User: The target is a bacterial DUF2237 domain-containing protein.

Target sequence: MDPRQERPERPERPERNVLGGELQPCGTDPMTGFHRDGSCRCGPEDIGLHAVCAVMTREFLDHQRAVGNDLETPRPEFGFPGLVPGDRWCVVALRWLQAHQAGAAAPVVLSCTSERALEFIPLEMLQQHRVDVPEDASSLEE

Starting nanobody, numbered sequentially along its chain: QVQLQESGGGLVQAGGSLRLSCAASGNTFSNKPMGWYRQAPGKEREFVAAILDDGFAGYADSVKGRFTISRDNAKNTVYLQMNSLKPEDTAVYYCASNSSGYWGQGTQVTVSS

Structure prediction before any mutation:
Amino acid sequence: MDPRQERPERPERPERNVLGGELQPCGTDPMTGFHRDGSCRCGPEDIGLHAVCAVMTREFLDHQRAVGNDLETPRPEFGFPGLVPGDRWCVVALRWLQAHQAGAAAPVVLSCTSERALEFIPLEMLQQHRVDVPEDASSLEE
Amino acid sequence: QVQLQESGGGLVQAGGSLRLSCAASGNTFSNKPMGWYRQAPGKEREFVAAILDDGFAGYADSVKGRFTISRDNAKNTVYLQMNSLKPEDTAVYYCASNSSGYWGQGTQVTVSS
């Protein structure tokens, strides 16, 4: 084992979503997640807490570019594909909160958002921006 | 690719202050969230504070109002100003970045009464 390549610390149980359920995959096209496995699970190595499964919007992407966080230009050397509106991405929790305070929060998928997001973001705030379809979604059954 | 070096720990009396530093080297420092975590003996490592490249910061409830995280992107350095220190702040403090993927050696902070 390489001492500089810290093995992941293993919590006693799997990471849950912000609703207390099993954390669901966020997306694979583009392949997202701190571990690039489609999941917003953070684990002990994810210092930035890439916990929020967000749906990219023009407003969010523009805001992030304006504050110096360019999410659209690919960075292949870091495994970052560049994002477009509609992409699902595991966003750094503080970046999502920053955008929310500026009125530019991206929609979130709560079942795919890690409980670790709650370290910075109240659940009620995430709920205001959920895109999870309600169970009584008769308009979607057509 | 990013190497992190913590410093500034030491022994301090309750009510005192310390300023921790974390120098980053290697790839791009200015694009990445940086943070501080701490671990007391027999306890799990816990989040302390994090800061984005533009200075937007967040804090654990236990340190809000007492600790301030900051960064100097020109020097590739992140700081943790710790005021009003309490014995429960005694821990090894670790600087961290997503760019490194590693936990460093940390710096010991010991707060005595």

Reply: All structures and outcomes here come from computer models, and none has been checked by experiment.

User: What happens with N27E and D54W in the binder? N27 has no stable target contact, while D54, in CDR2, forms a salt bridge with target R95 and a hydrogen bond to Q98.

Reply: Predicted binding is far weaker, so the starting sequence remains the working design. The variant finds no reliable placement on the target. Trading an acid beside R95 for a bulky, uncharged ring is a plausible cause, though N27E may contribute.

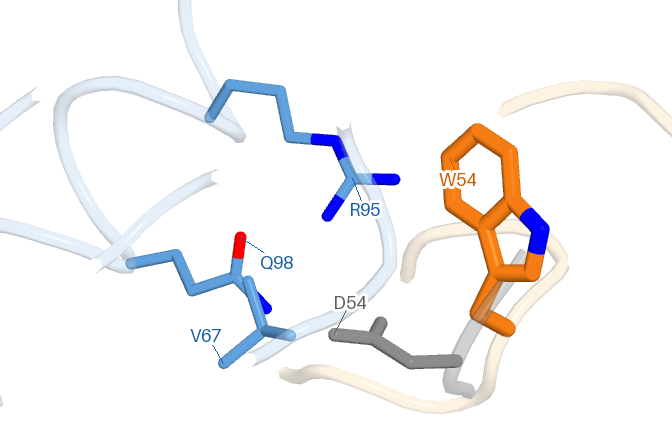
D54W beside target V67, R95 and Q98, with the old side chain gray, the new one orange and target residues blue. In every panel, a dashed line is a polar contact in that particular model; the discussion ignores those that don't recur across predictions.

User: And P33Q? This CDR1 proline only grazes target G48.

Reply: The variant is predicted to bind better and becomes the working design. Q33 lightly touches target I47, G48, V92 and L94, and the binder repositions. Its D54 loses the salt bridge, and its N98 loses hydrogen bonds to the target's I47 and G48 backbone. A longer side chain or freer backbone may help it settle, but the contacts do not clearly explain the gain.

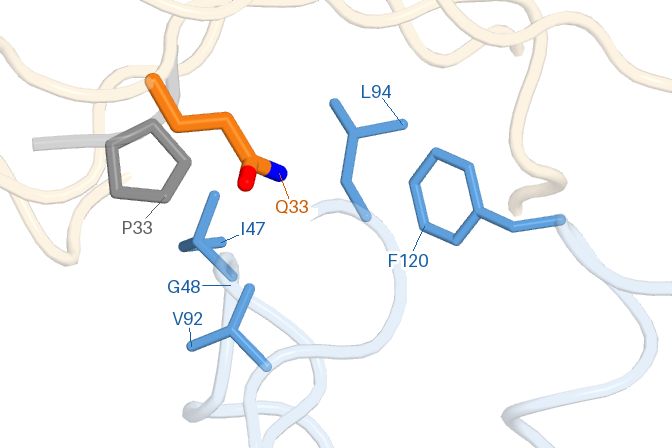
P33Q with target I47, G48, V92, L94 and F120.

User: What about F56A? The CDR2 ring lies against target L94, L97, Q98 and Q101.

Reply: This is expected to reduce affinity sharply and is dropped. A56 reaches only Q98, and the binder shifts. Although D54 regains its salt bridge, binder Y37, A96 and W103 each lose an interaction with target I47. The ring probably anchors the binder by covering a helix face that a methyl group cannot.

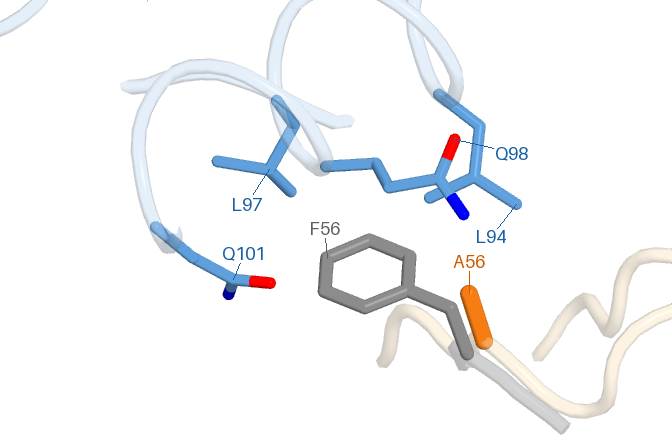
F56A with target L94, L97, Q98 and Q101.

User: How do I51Y and Y102F fare together? I51, in CDR2, brushes target L94, and Y102, in CDR3, has no lasting contact.

Reply: The pair is predicted to bind worse, so neither is kept. Y51 loses touch with the target, F102 just reaches target R7, and the binding position moves. Tyrosine may fit poorly at the base of CDR2, but the two effects cannot be separated.

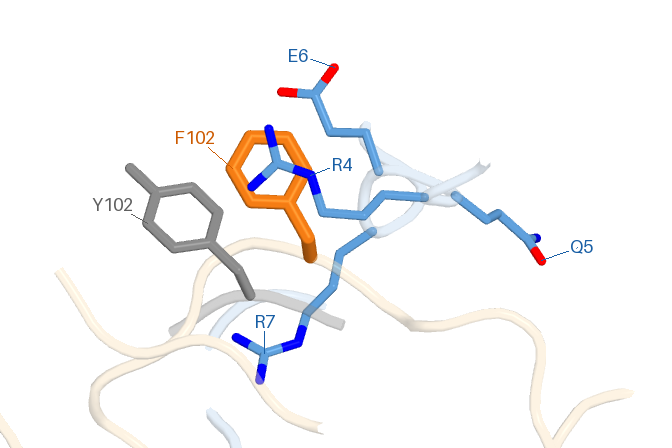
Y102F with target R4, Q5, E6 and R7.

User: Next are D54E and N98D. D54 now hydrogen-bonds to target Q98, and N98, in CDR3, skims target I47.

Reply: Predicted binding is stronger, and both join the working design. E54 keeps the Q98 bond and restores the R95 salt bridge, while D98 still skims I47. Binder S100 and W103 gain backbone-mediated hydrogen bonds to target R7 and Q5, respectively, and Y102 settles against target E6. Glutamate's extra carbon plausibly lets it reach both partners, though N98D may share the credit.

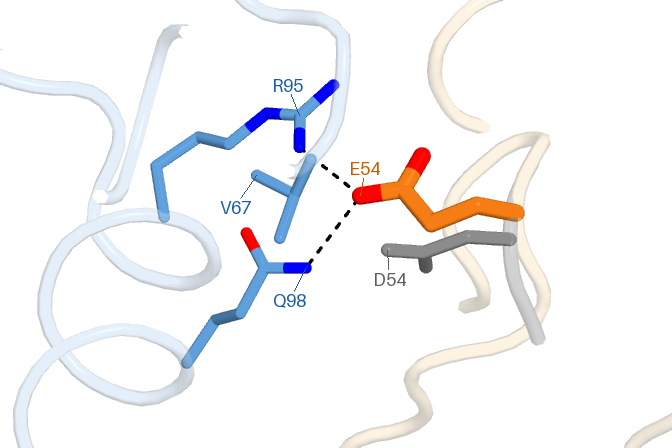
D54E with target V67, R95 and Q98.

User: What does G101R do? The backbone of this CDR3 glycine hydrogen-bonds to target R7.

Reply: Predicted binding is about the same, and the working design keeps glycine. R101 bonds to R7 backbone to backbone, which suggests its side chain adds little here.

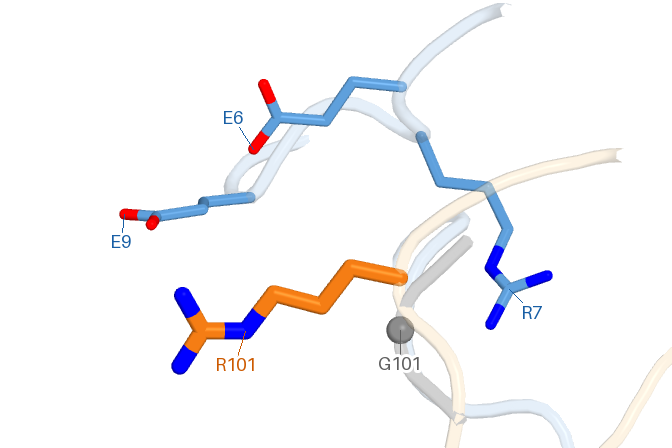
G101R with target E6, R7 and E9.

User: And E54S with F56M? E54 links target R95 and Q98, and F56 covers target L94, L97, Q98 and Q101.

Reply: These changes are predicted to impair binding severely and are left out. M56 reaches the same four residues, but S54 loses both polar links and merely brushes Q98. The binder shifts, bringing its L52 against Q98 while its F47, S100 and Y102 lose contacts. Serine cannot pair with arginine's charge, and flexible methionine may anchor less well than a ring; either could be responsible.

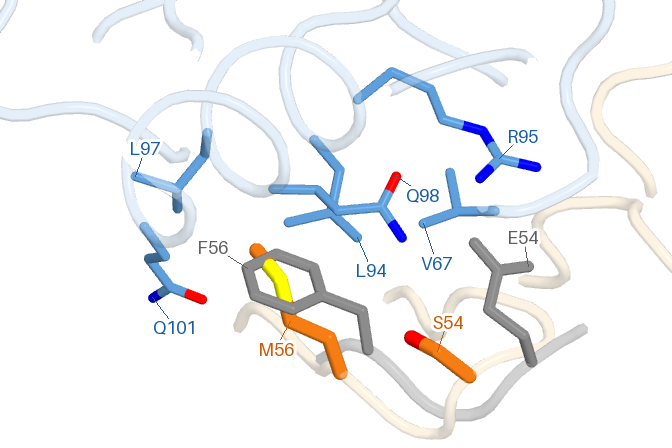
F56M and E54S with target V67, L94, R95, L97, Q98 and Q101.

User: What about G101F and Y102H? G101 has its bond to target R7, and Y102 now rests on target R4, Q5 and E6.

Reply: Affinity is expected to hold roughly steady, and the working design stands. F101 grazes target E45, H102 has no stable contact, and binder S100 and W103 lose their hydrogen bonds. Binder Y94 gains one to target R4. The target's N-terminal loop seems to offer interchangeable contacts.

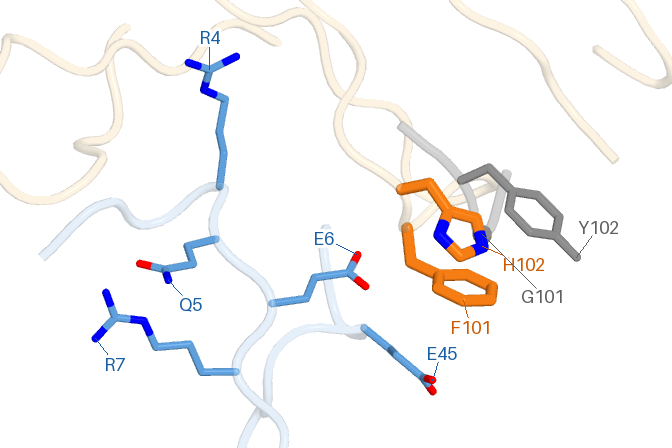
Y102H and G101F with target R4, Q5, E6, R7 and E45.

User: How about I51D alone, where isoleucine lightly touches target L94?

Reply: The variant is predicted to bind much worse and is discarded. D51 still touches L94 lightly, but binder D53 loses its salt bridge to target R95, and S100 and Y102 lose contacts with target R7 and E6. Position 51 usually faces a nanobody's core, so a charge there probably disturbs the support for CDR2.

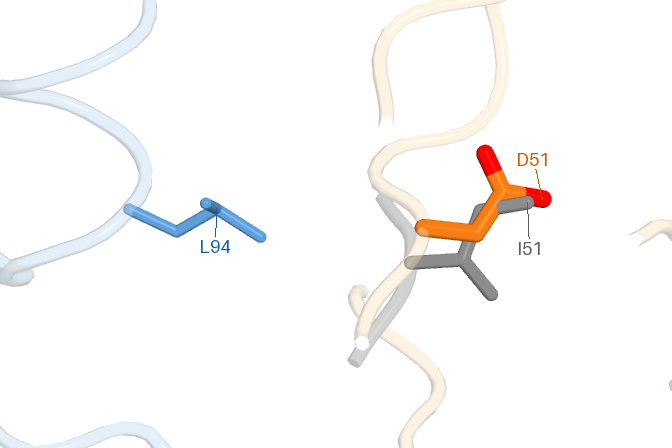
I51D with target L94.

User: And Y102W, replacing the tyrosine on target R4, Q5 and E6?

Reply: There is no real difference in predicted binding, so tyrosine stays. W102 lies against target Q5 and I47, while binder W103 loses its backbone bond to Q5. The gains and losses may simply cancel.

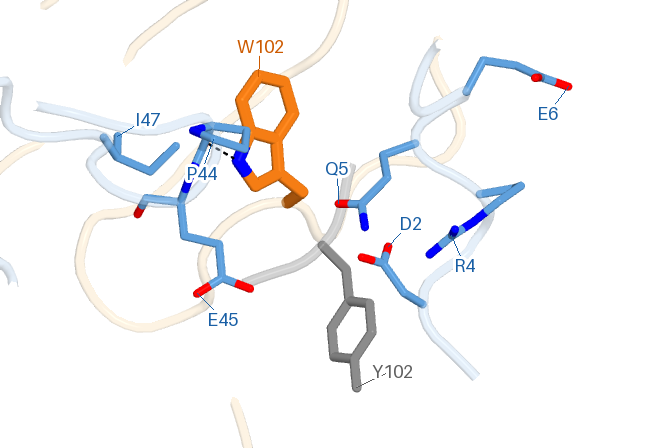
Y102W with target D2, R4, Q5, E6, P44, E45 and I47.

User: What of L52S, E54K, A57G and G58V, all in CDR2? L52 sits against target L94 and R95, and E54 links R95 and Q98. A57 and G58 brush L94, with G58 also brushing target F120.

Reply: Together they are expected to reduce affinity greatly, and none is carried forward. No dependable binding arrangement emerges. Lysine could repel R95, serine gives up hydrophobic cover, and valine may crowd the surface, but no single change can be blamed.

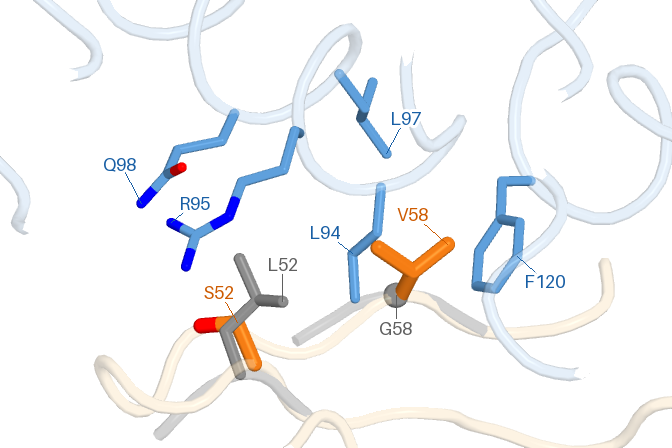
G58V and L52S, overlaid on the working design's pose, with target L94, R95, L97, Q98 and F120.

User: Then K32R, A50Y, A57P and D98E? A50 rests on target F120, while K32, A57 and D98 graze target G68, L94 and I47, respectively.

Reply: Predicted binding is much weaker, leaving the working design as it is. Y50 presses against target I47, G48, L94 and F120. R32 loses contact, P57 still grazes L94, and E98 skims target I47, G48 and H50. The contacts offer no clear explanation, though tyrosine could crowd the interface or proline strain CDR2.

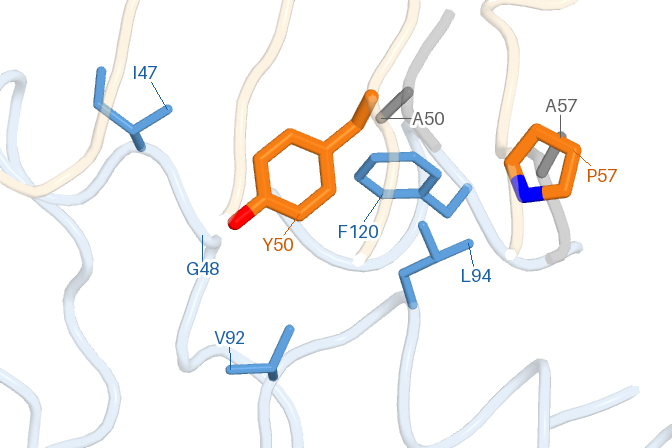
A50Y and A57P with target I47, G48, V92, L94 and F120.

User: What about F29I, S30G, D53P and G101R? F29 and S30, in CDR1, make no steady contact. D53 forms a salt bridge with target R95, and G101 bonds to target R7.

Reply: This set is expected to enhance affinity, and all four enter the working design. R101 forms salt bridges with target E6 and E45, and binder L52 gains contact with target Q98. P53 only brushes R95, while I29 and G30 stay clear of the target. Since G101R alone was neutral, the others probably matter, perhaps by shaping the loops.

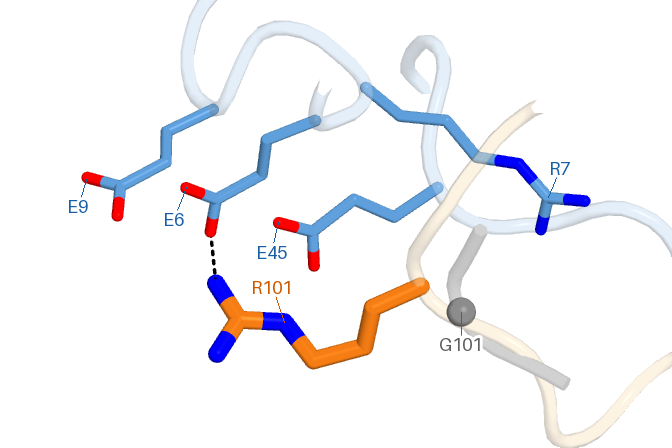
G101R with target E6, R7, E9 and E45.

User: And F56W with G58D? F56 covers target L94, L97, Q98 and Q101, and G58 lightly touches target L94 and F120.

Reply: The variant is predicted to bind far worse and is set aside. W56 covers the same four residues, and D58 presses on L94 and L97. Binder Q33 and R101 gain contacts, but Y37, F47 and A50 lose their packing against target I47, E119 and F120, respectively. An acid against leucines is probably costly, and the larger ring may also displace the binder.

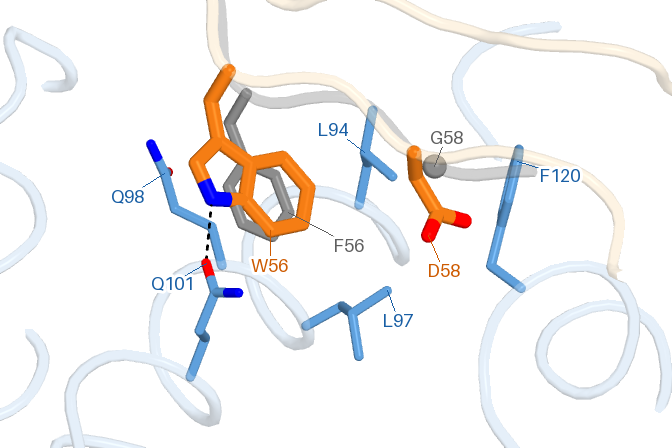
F56W and G58D with target L94, L97, Q98, Q101 and F120.

User: What does R101L do, given arginine's salt bridges to target E6 and E45?

Reply: Predicted binding is essentially unchanged, and the working design retains arginine. L101 makes a backbone bond with target R7, binder S100 also bonds to R7, and Y102 settles on target Q5. The salt bridges therefore appear replaceable.

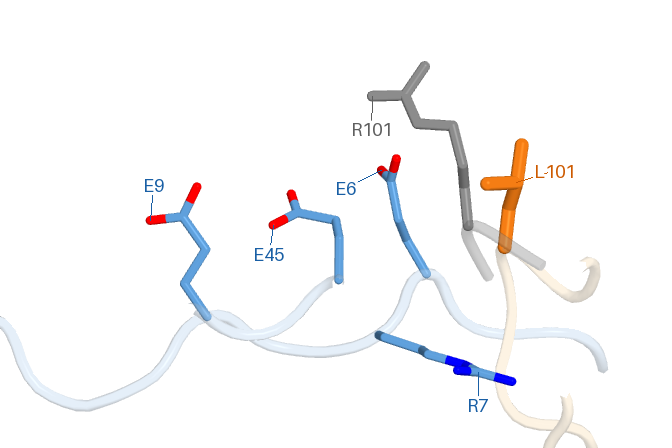
R101L with target E6, R7, E9 and E45.

User: How about A57L, D98E, S100N and Y102W? A57 brushes target L94, D98 brushes target I47 and G48, and Y102 brushes target Q5 and E6. S100 has no stable contact.

Reply: The combination is predicted to impair binding heavily and is not adopted. L57 still brushes L94, E98 and N100 graze I47, and W102 rests on Q5. These modest differences do not explain the drop. Y102W was neutral in an earlier design, which casts some suspicion on the other three.

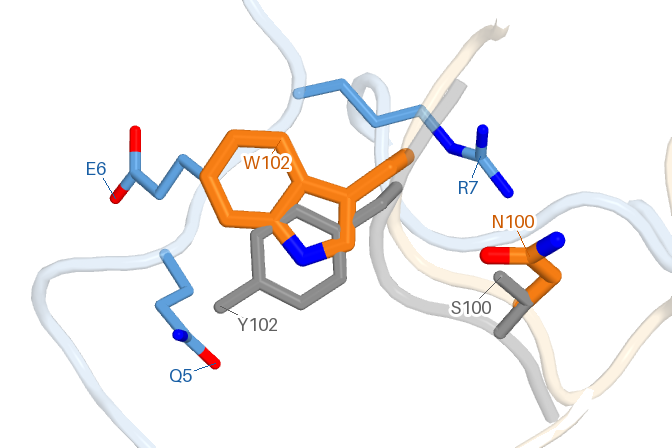
Y102W and S100N with target Q5, E6 and R7.

User: Which design is best overall, and what does this target want?

Reply: The best carries F29I, S30G, P33Q, D53P, D54E, N98D and G101R. It is predicted to bind far better than the start, with a confidently modelled interface.

Final sequence: QVQLQESGGGLVQAGGSLRLSCAASGNTIGNKQMGWYRQAPGKEREFVAAILPEGFAGYADSVKGRFTISRDNAKNTVYLQMNSLKPEDTAVYYCASDSSRYWGQGTQVTVSS

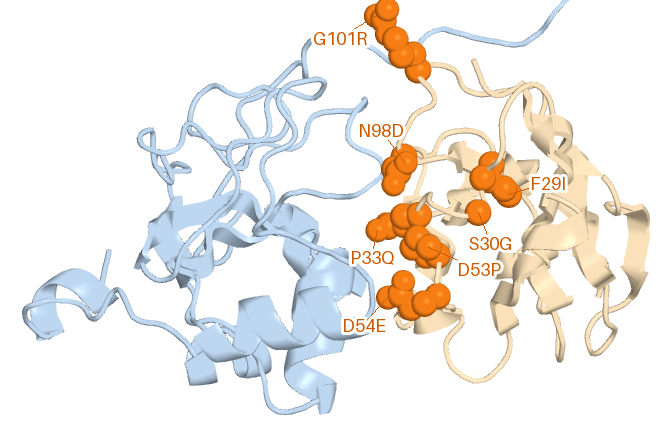
The final complex, with the target pale blue, the binder pale orange and side chains that differ from the start as orange spheres.

The predictions favor a CDR2 matched to the target helix spanning L94 to Q101: phenylalanine at binder position 56, leucine at 52, and glutamate at 54 to reach target R95 and Q98. Binder Y37, A96 and W103 supply hydrophobic cover for target I47, while F47 and A50 do so for target F120. Glutamine is preferred to proline at 33. Positions 101 and 102 accept varied side chains, and an acid at 53 is dispensable.

The predictions argue most clearly against alanine at 56 and aspartate at 51. With less certainty, since these changes came in groups, they also discourage removing the acid at 54, enlarging the small residues at 50, 57 and 58, and using glutamate at 98.